Side-chain swaps in a minibinder against a cupin family protein

The target was a quercetin dioxygenase-like cupin family protein from Pseudomonadota.

Target sequence: MNLALGREARTGLALVVAVAAAALLWQPWSRPWVQLAESPAGATASARPATEVKRLSCEPLADMPGKVVTTLQVDFPPNGYSPAHRHPGAVTAIVLSGQVRSQMQGLPAQTYSAGQTWFEPSRELHLFAENPSASEPARLLAVIVSDEHCGPLVIPEPAADHRH

Starting binder sequence: QFELDEENLDEQVKEYFELILEDAGKEKNREPAEEWEDFLIYDVKSGKASAAEAQAVLEQMLEAAKAAKGKDKDNFFAFFAF

This is the structural model for those sequences.
């Protein structure tokens, strides 16, 4: 009895040791799989976090055939940045929380807080929008009246973006 | 690559988006790419944008698609959605 258990215990120990040794030699995962050389967010201005956009609604305007109104929620993480662009329709932006710094072409940059708004005439150049806080998120609604489609609603303007 | 022209606008825009999708990934990006095709074609044909302006957008998207990696490809057009 005890000799049989001793052999099984030693055999089990040998298998455990061999498996452990093979696992150690077989460590393609041994780098804490969470290893990446250089983060793309290498702390440069061009690496500022992008906004996150959710479409909340898109409704046709019965009294203005061929037009729709689209409502977007735009989230700026801390230090978030939106590069130069235009919209294919007029925009009212309404800050819901935090602060957003925004500049339209031909106007000075301004910082908007919750409850404040700005207007973007159709196809006017929006030079940038940014969250000036390094610690607090910001959120706005963008209400866009455009021709009969629900997106895309942002036209990139790469020639005006100097933040590379 | 070559300039868009109005005679072949629809085909040329669609060809640009096939190149973009080859780099960005087709499965999750096909529907938003088709929305962009329709928009850019409409914008030029309606006179609200020039062919050169539409081409600049397409070139930026192609460059972005070549640079995109990993999870950025799964929702590639969100970068251009606001």
């Amino acid at each position: 009895m005890n000799l049989a258990l001793g052999r099984e215990a030693r055999t089990g120990l040998a298998l455990v040791v061999a498996v452990a040794a093979a696992a150690l030699l077989w460590q393609p995962w041994s780098r804490p799989w969470v290893q990446l050389a250089e983060s793309p967010a290498g702390a440069t201005a061009s690496a500022r976090p992008a906004t996150e956009v959710k479409r909340l609604s898109c409704e046709p305007l019965a009294d203005m055939p061929g037009k729709v109104v689209t409502t977007l929620q735009v989230d700026f993480p801390p230090n978030g940045y939106s590069p130069a662009h235009r919209h294919p329709g007029a925009v009212t932006a309404i800050v819901l929380s935090g602060q957003v710094r925004s500049q339209m072409q031909g106007l000075p940059a301004q910082t908007y807080s919750a409850g404040q708004t700005w207007f973007e005439p159709s196809r006017e150049l929006h030079l940038f929008a940014e969250n000036p806080s390094a610690s607090e998120p910001a959120r706005l609604l963008a209400v866009i009246v455009s021709d009969e489609h629900c997106g895309p609603l942002v036209i990139p303007e790469p020639a005006a973006d100097h933040r590379h | 690559q070559f300039e868009l022209d109005e005679e072949n606008l629809d085909e040329q825009v669609k060809e640009y988006f096939e190149l973009i999708l080859e780099d960005a990934g087709k499965e999750k990006n096909r529907e938003p790419a088709e929305e962009w095709e329709d928009f850019l074609i409409y914008d030029v044909k309606s006179g609200k944008a020039s062919a050169a302006e539409a081409q600049a957008v397409l070139e930026q998207m192609l460059e972005a698609a070549k640079a995109a990696k990993g999870k950025d490809k799964d929702n590639f057009f969100a970068f251009f959605a606001f």

Every structure here was modeled, and every statement about binding is a prediction from a computed interface score, not a measurement.

The first mutant carried E35D, in the binder's second helix, where the glutamate only grazed target P152. It was inferior to the start by the score. The model could not place it reliably on the target, so no contacts explained the cost of the shorter acid.

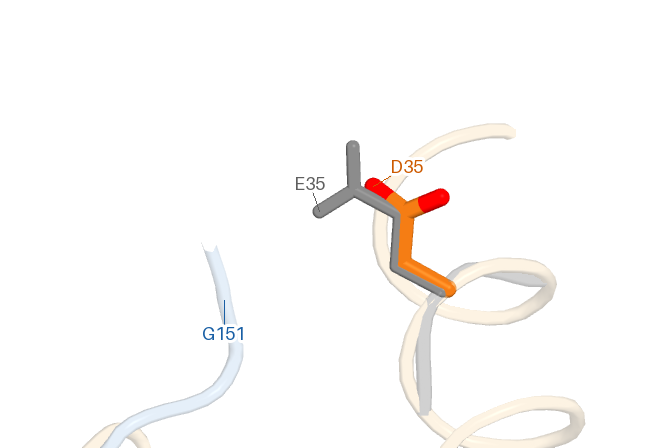
E35D overlaid on the earlier pose near target G151, with the old side chain gray, the new one orange and the target blue. Throughout, dashed lines are the polar contacts of just the one model drawn; a bond that most other predictions lack is treated as absent in the text.

F39V changed a phenylalanine on the same helix that lay against target P88, P152 and I155. The swap was predicted to be damaging, and no dependable pose emerged. Valine probably could not span this nonpolar patch as the ring had.

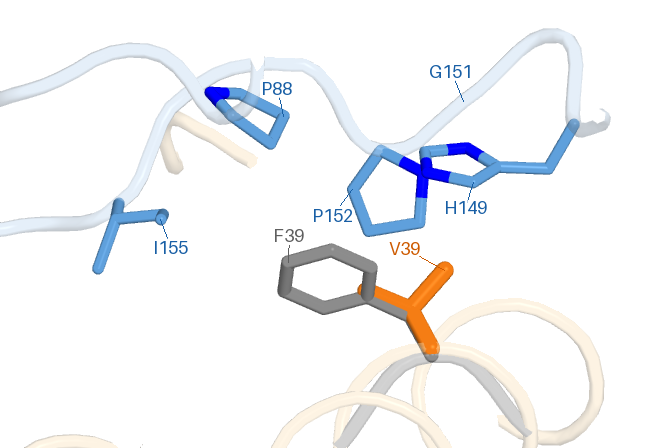
F39V overlaid on the earlier pose, with target P88, P152 and I155.

In the binder's third helix, V57Y replaced a valine resting on target P156. This mutant was less likely to bind, by the model. Its placement was uncertain, but tyrosine may have been too bulky for the space beside the proline.

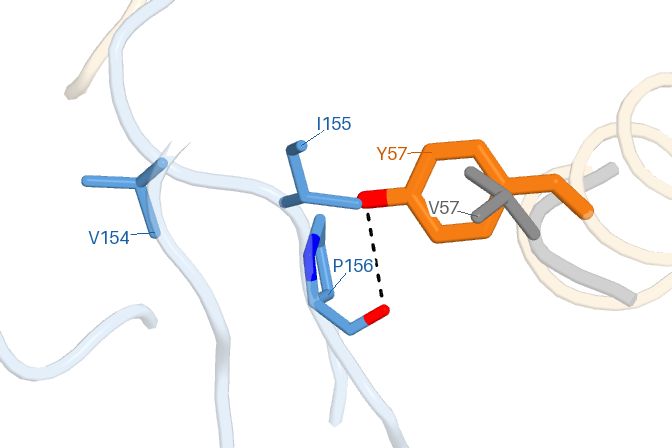
V57Y with target V154, I155 and P156.

K48W altered a binder loop lysine that formed a salt bridge with target D147 and met target R123 through packing and a backbone hydrogen bond. The lysine also sat near the like charge of target K67. The mutant was inferior by the score and had no trustworthy pose. Losing the salt bridge plausibly outweighed any relief from repulsion.

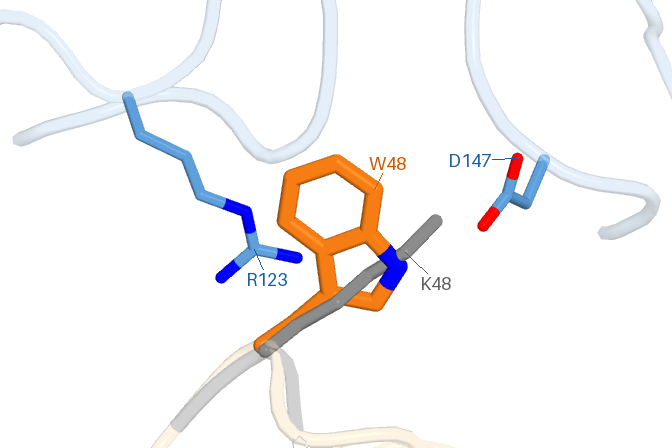
K48W overlaid on the earlier pose, with target R123 and D147.

K48A cut the same lysine, the partner of target D147, down to a methyl group. It too was predicted to be damaging, with its contacts unresolved. Since large and small neutral residues both fell short, the missing charge seemed a likelier cause than size.

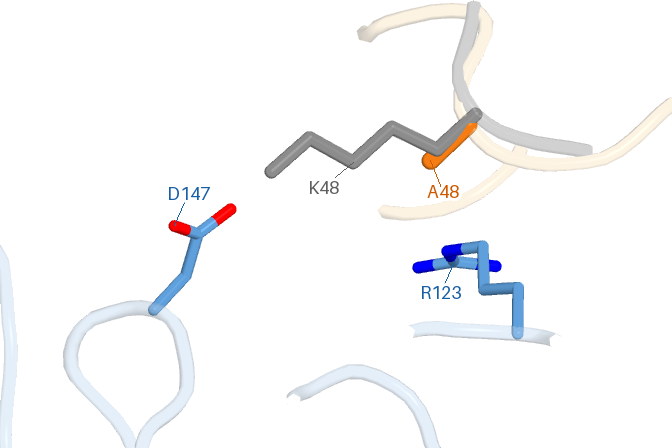
K48A overlaid on the earlier pose, with target R123 and D147.

F39L/V57I paired two conservative swaps, at the binder's contact with target P88, P152 and I155 and at its contact with target P156. The model rated this mutant less likely to bind and found no convincing placement. Keeping both sites hydrophobic was apparently not enough, though neither swap could be blamed alone.

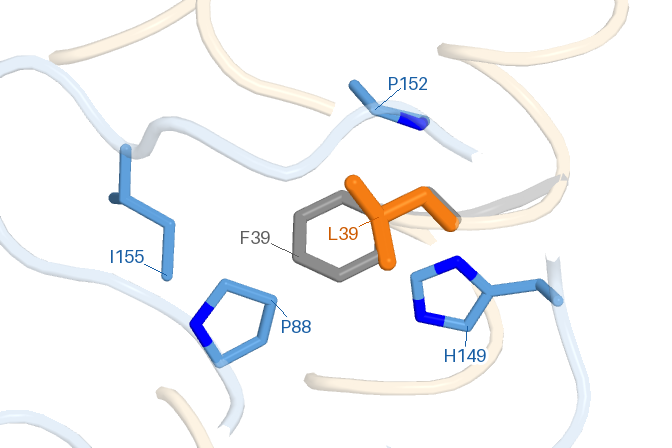
F39L overlaid on the earlier pose, with target P88, P152 and I155.

E35I put a nonpolar side chain where the binder's glutamate had brushed target P152. It was inferior by the score. With no reliable pose and so little original contact, the reason remained unclear.

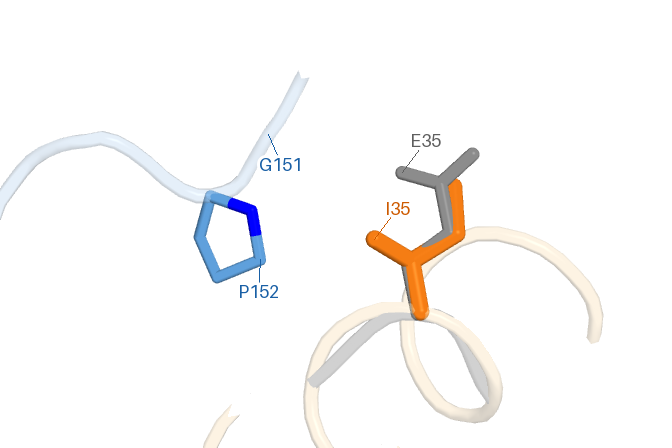
E35I overlaid on the earlier pose, with target G151 and P152.

F39G removed the side chain that covered target P88, P152 and I155. The swap was predicted to be damaging, leaving the start as the running best. The model gave no firm pose; glycine presumably left the patch bare and may also have loosened the helix.

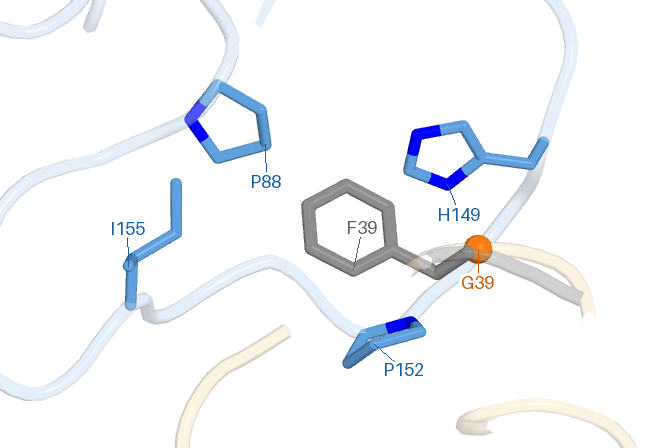
F39G overlaid on the earlier pose, with target P88, P152 and I155.

Q60Y exchanged a glutamine in the binder's third helix that lay against target P156 and P158. The mutant was far superior by the score and became the running best. The tyrosine kept both prolines and reached target A41, while a shift in pose brought binder F79 onto target P40. Aromatic rings stack well against proline, which probably contributed to the gain.

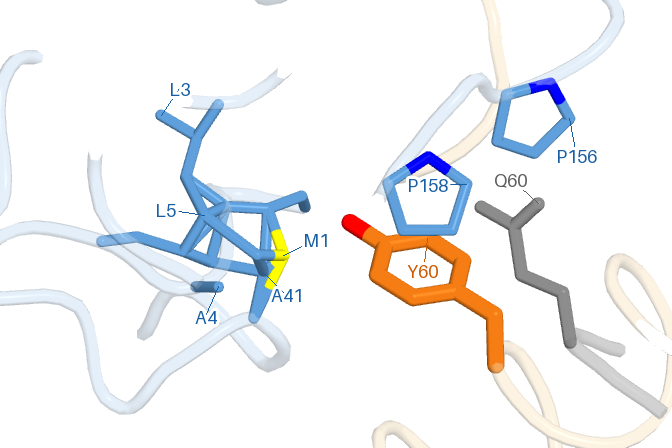
Q60Y with target A41, P156 and P158.

On that background, F39S put a small polar residue in place of the ring facing target P88, P152 and I155. The mutant was far less likely to bind, by the model, and could not be placed with confidence. As with the other replacements here, the loss of a broad nonpolar face was the likely cause.

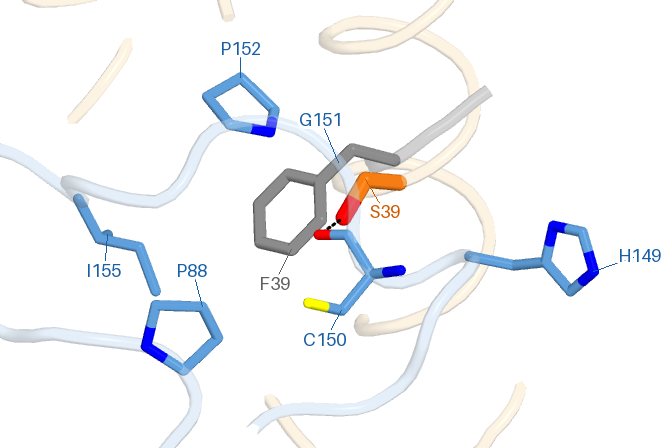
F39S with target P88, P152 and I155.

A49F enlarged a binder loop alanine that made only glancing contact with target R123. It was predicted to be severely damaging. No credible pose showed why, although a rigid ring might have crowded the loop beside binder K48.

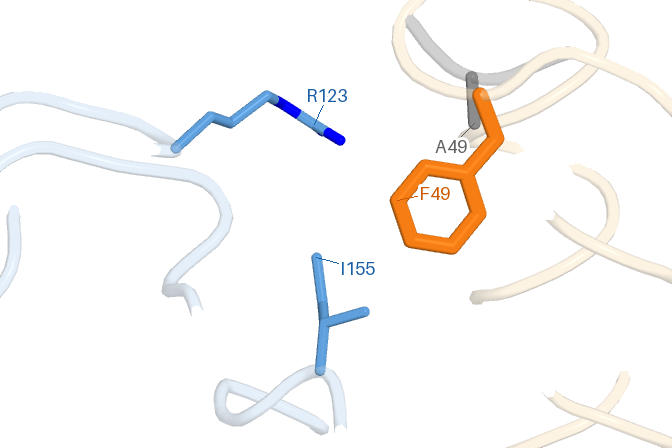
A49F overlaid on the earlier pose, with target R123 and I155.

F82L changed the binder's C-terminal residue, which then touched target V53, V74, H87 and V154. The swap was predicted to be tolerated, scoring about the same, and was not carried forward. In a shifted pose, leucine met target V53 and L153, and binder D72 moved away from the like charge of target E38. The chain end seemed able to accommodate another hydrophobic shape.

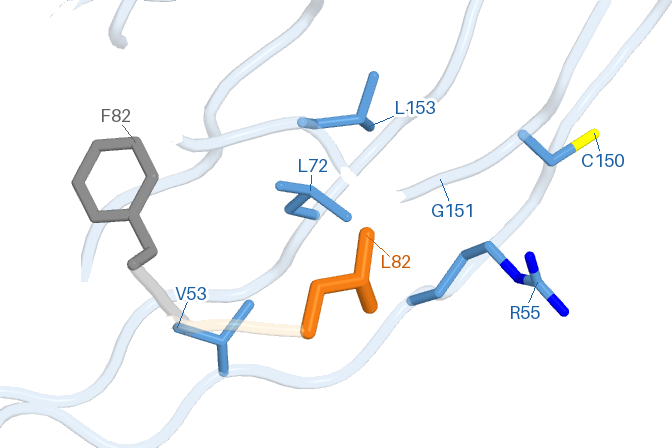
F82L with target V53 and L153, the old binder overlaid on the new pose.

D43E lengthened an acid in the binder's second helix that formed a salt bridge with target R123. It was predicted to be advantageous and joined Q60Y in the running best. The bridge persisted as the pose shifted, separating binder D72 from target E38 but bringing binder K48 near the like charge of target R123. The extra methylene may have let the bridge form with less strain.

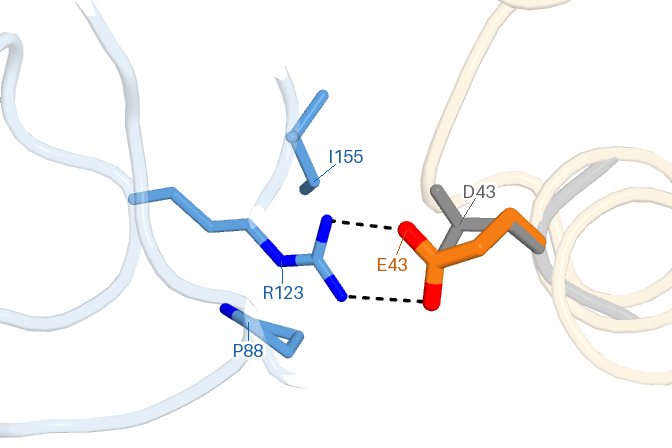
D43E with target P88, R123 and I155, the old binder overlaid on the new pose.

Y60M traded the binder's ring on target P156 and P158 for a flexible nonpolar chain. It was far inferior by the score, so tyrosine stayed. The binder took a different pose, in which methionine touched target A18 and P156 but no longer P158. This suggested that the site rewarded a flat ring more than hydrophobicity alone.

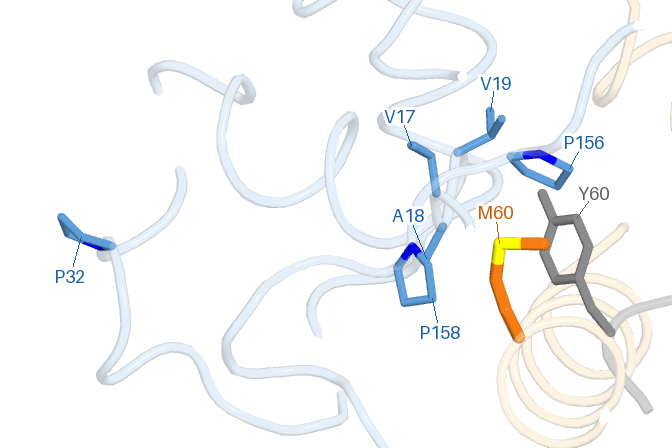
Y60M with target A18, P156 and P158.

E35D/A49M changed two peripheral binder residues: the glutamate skimmed target P152, and the alanine by then had no consistent partner. The mutant was more likely to bind, by the model, and both swaps entered the running best. With the pose shifted, aspartate settled against target P152 and methionine against target I155. Methionine may have flexed into a space that phenylalanine could not use. E35D alone had been unfavorable, but on an earlier background, and A49M was never tried alone, so the credit belonged to the pair.

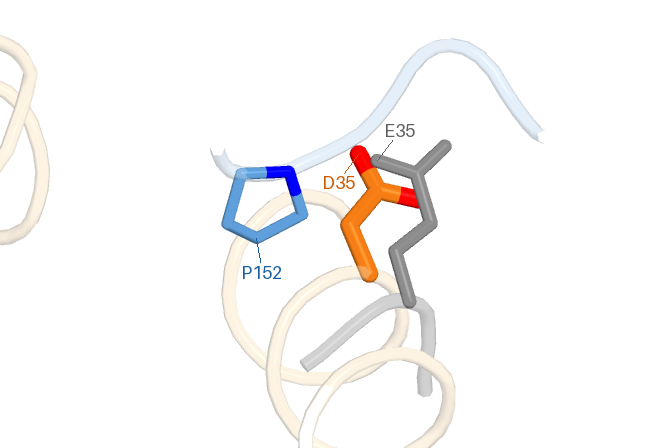
E35D with target P152.

F79L, in the binder's fourth helix, replaced a ring that now rested on target A50. The mutant was superior by the score and became the running best. Leucine had no lasting target contact, but the pose shifted. Binder F82 left target V74 and H87, lost a backbone hydrogen bond to target S82, and settled against target P83, H85 and V154. The benefit may therefore have been indirect, through a reseating of the binder's tail.

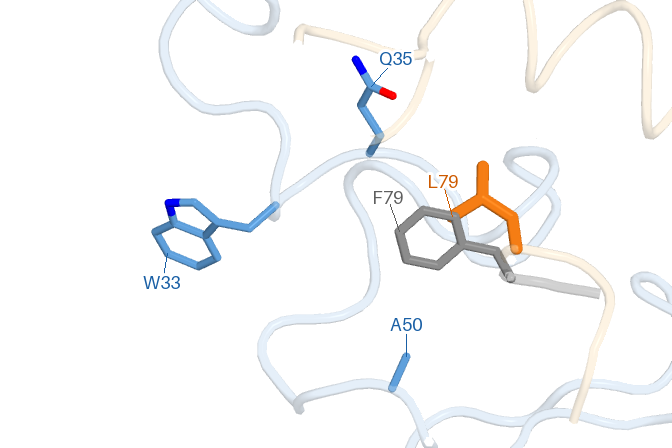
F79L with target W33, Q35 and A50.

W36M replaced a tryptophan in the binder's second helix that lay on target P152. The swap was predicted to be severely damaging and was not kept. Methionine still touched that proline, but the binder adopted a different pose. The broad indole ring had probably helped to fix its orientation.

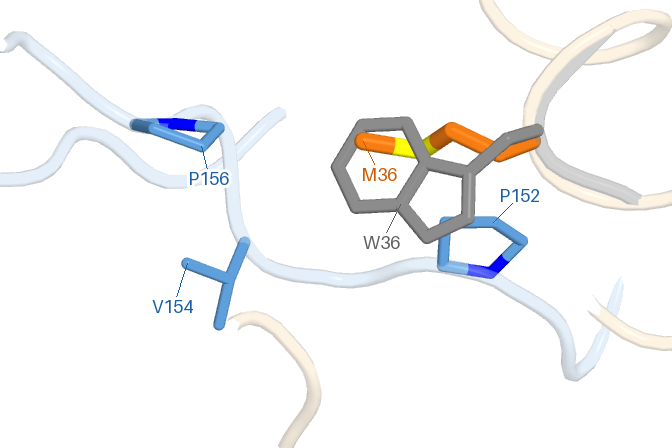
W36M with target P152, V154 and P156, the old binder overlaid on the new pose.

The best design overall carried E35D/D43E/A49M/Q60Y/F79L. It was far superior to the start by the score, and its interface was modeled with confidence.

Final binder sequence: QFELDEENLDEQVKEYFELILEDAGKEKNREPAEDWEDFLIYEVKSGKMSAAEAQAVLEYMLEAAKAAKGKDKDNFFALFAF

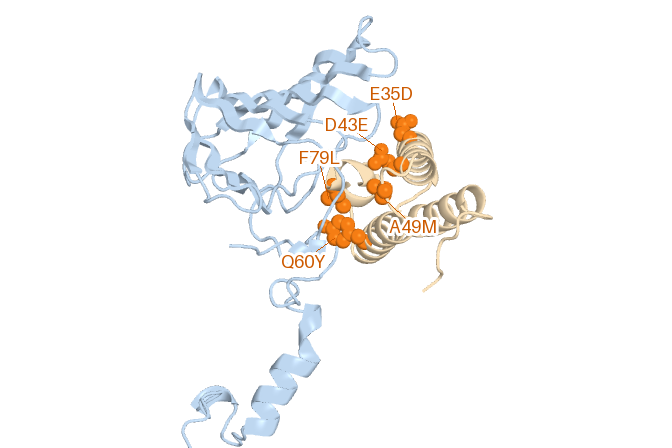
The final complex, with the target pale blue, the binder pale orange and the side chains that differ from the start as orange spheres.

Against this target, the predictions chiefly favored aromatic rings on prolines: binder W36 on target P152, binder F39 on target P88, P152 and neighboring I155, and binder Y60 on target P40, P156 and P158. They also favored two salt bridges, from a glutamate at binder position 43 to target R123 and from binder K48 to target D147. Binder Y42 hydrogen-bonded to that same aspartate but was never varied.

Around this core, the model preferred a compact valine at binder position 57, leucine at 79, and methionine at 49 together with aspartate at 35. Position 82 accepted either phenylalanine or leucine when tested. The swaps to avoid, by these predictions, were those that removed a ring at binder position 36, 39 or 60, neutralized 48, placed isoleucine at 35, or put a bulky aromatic residue at 49 or 57.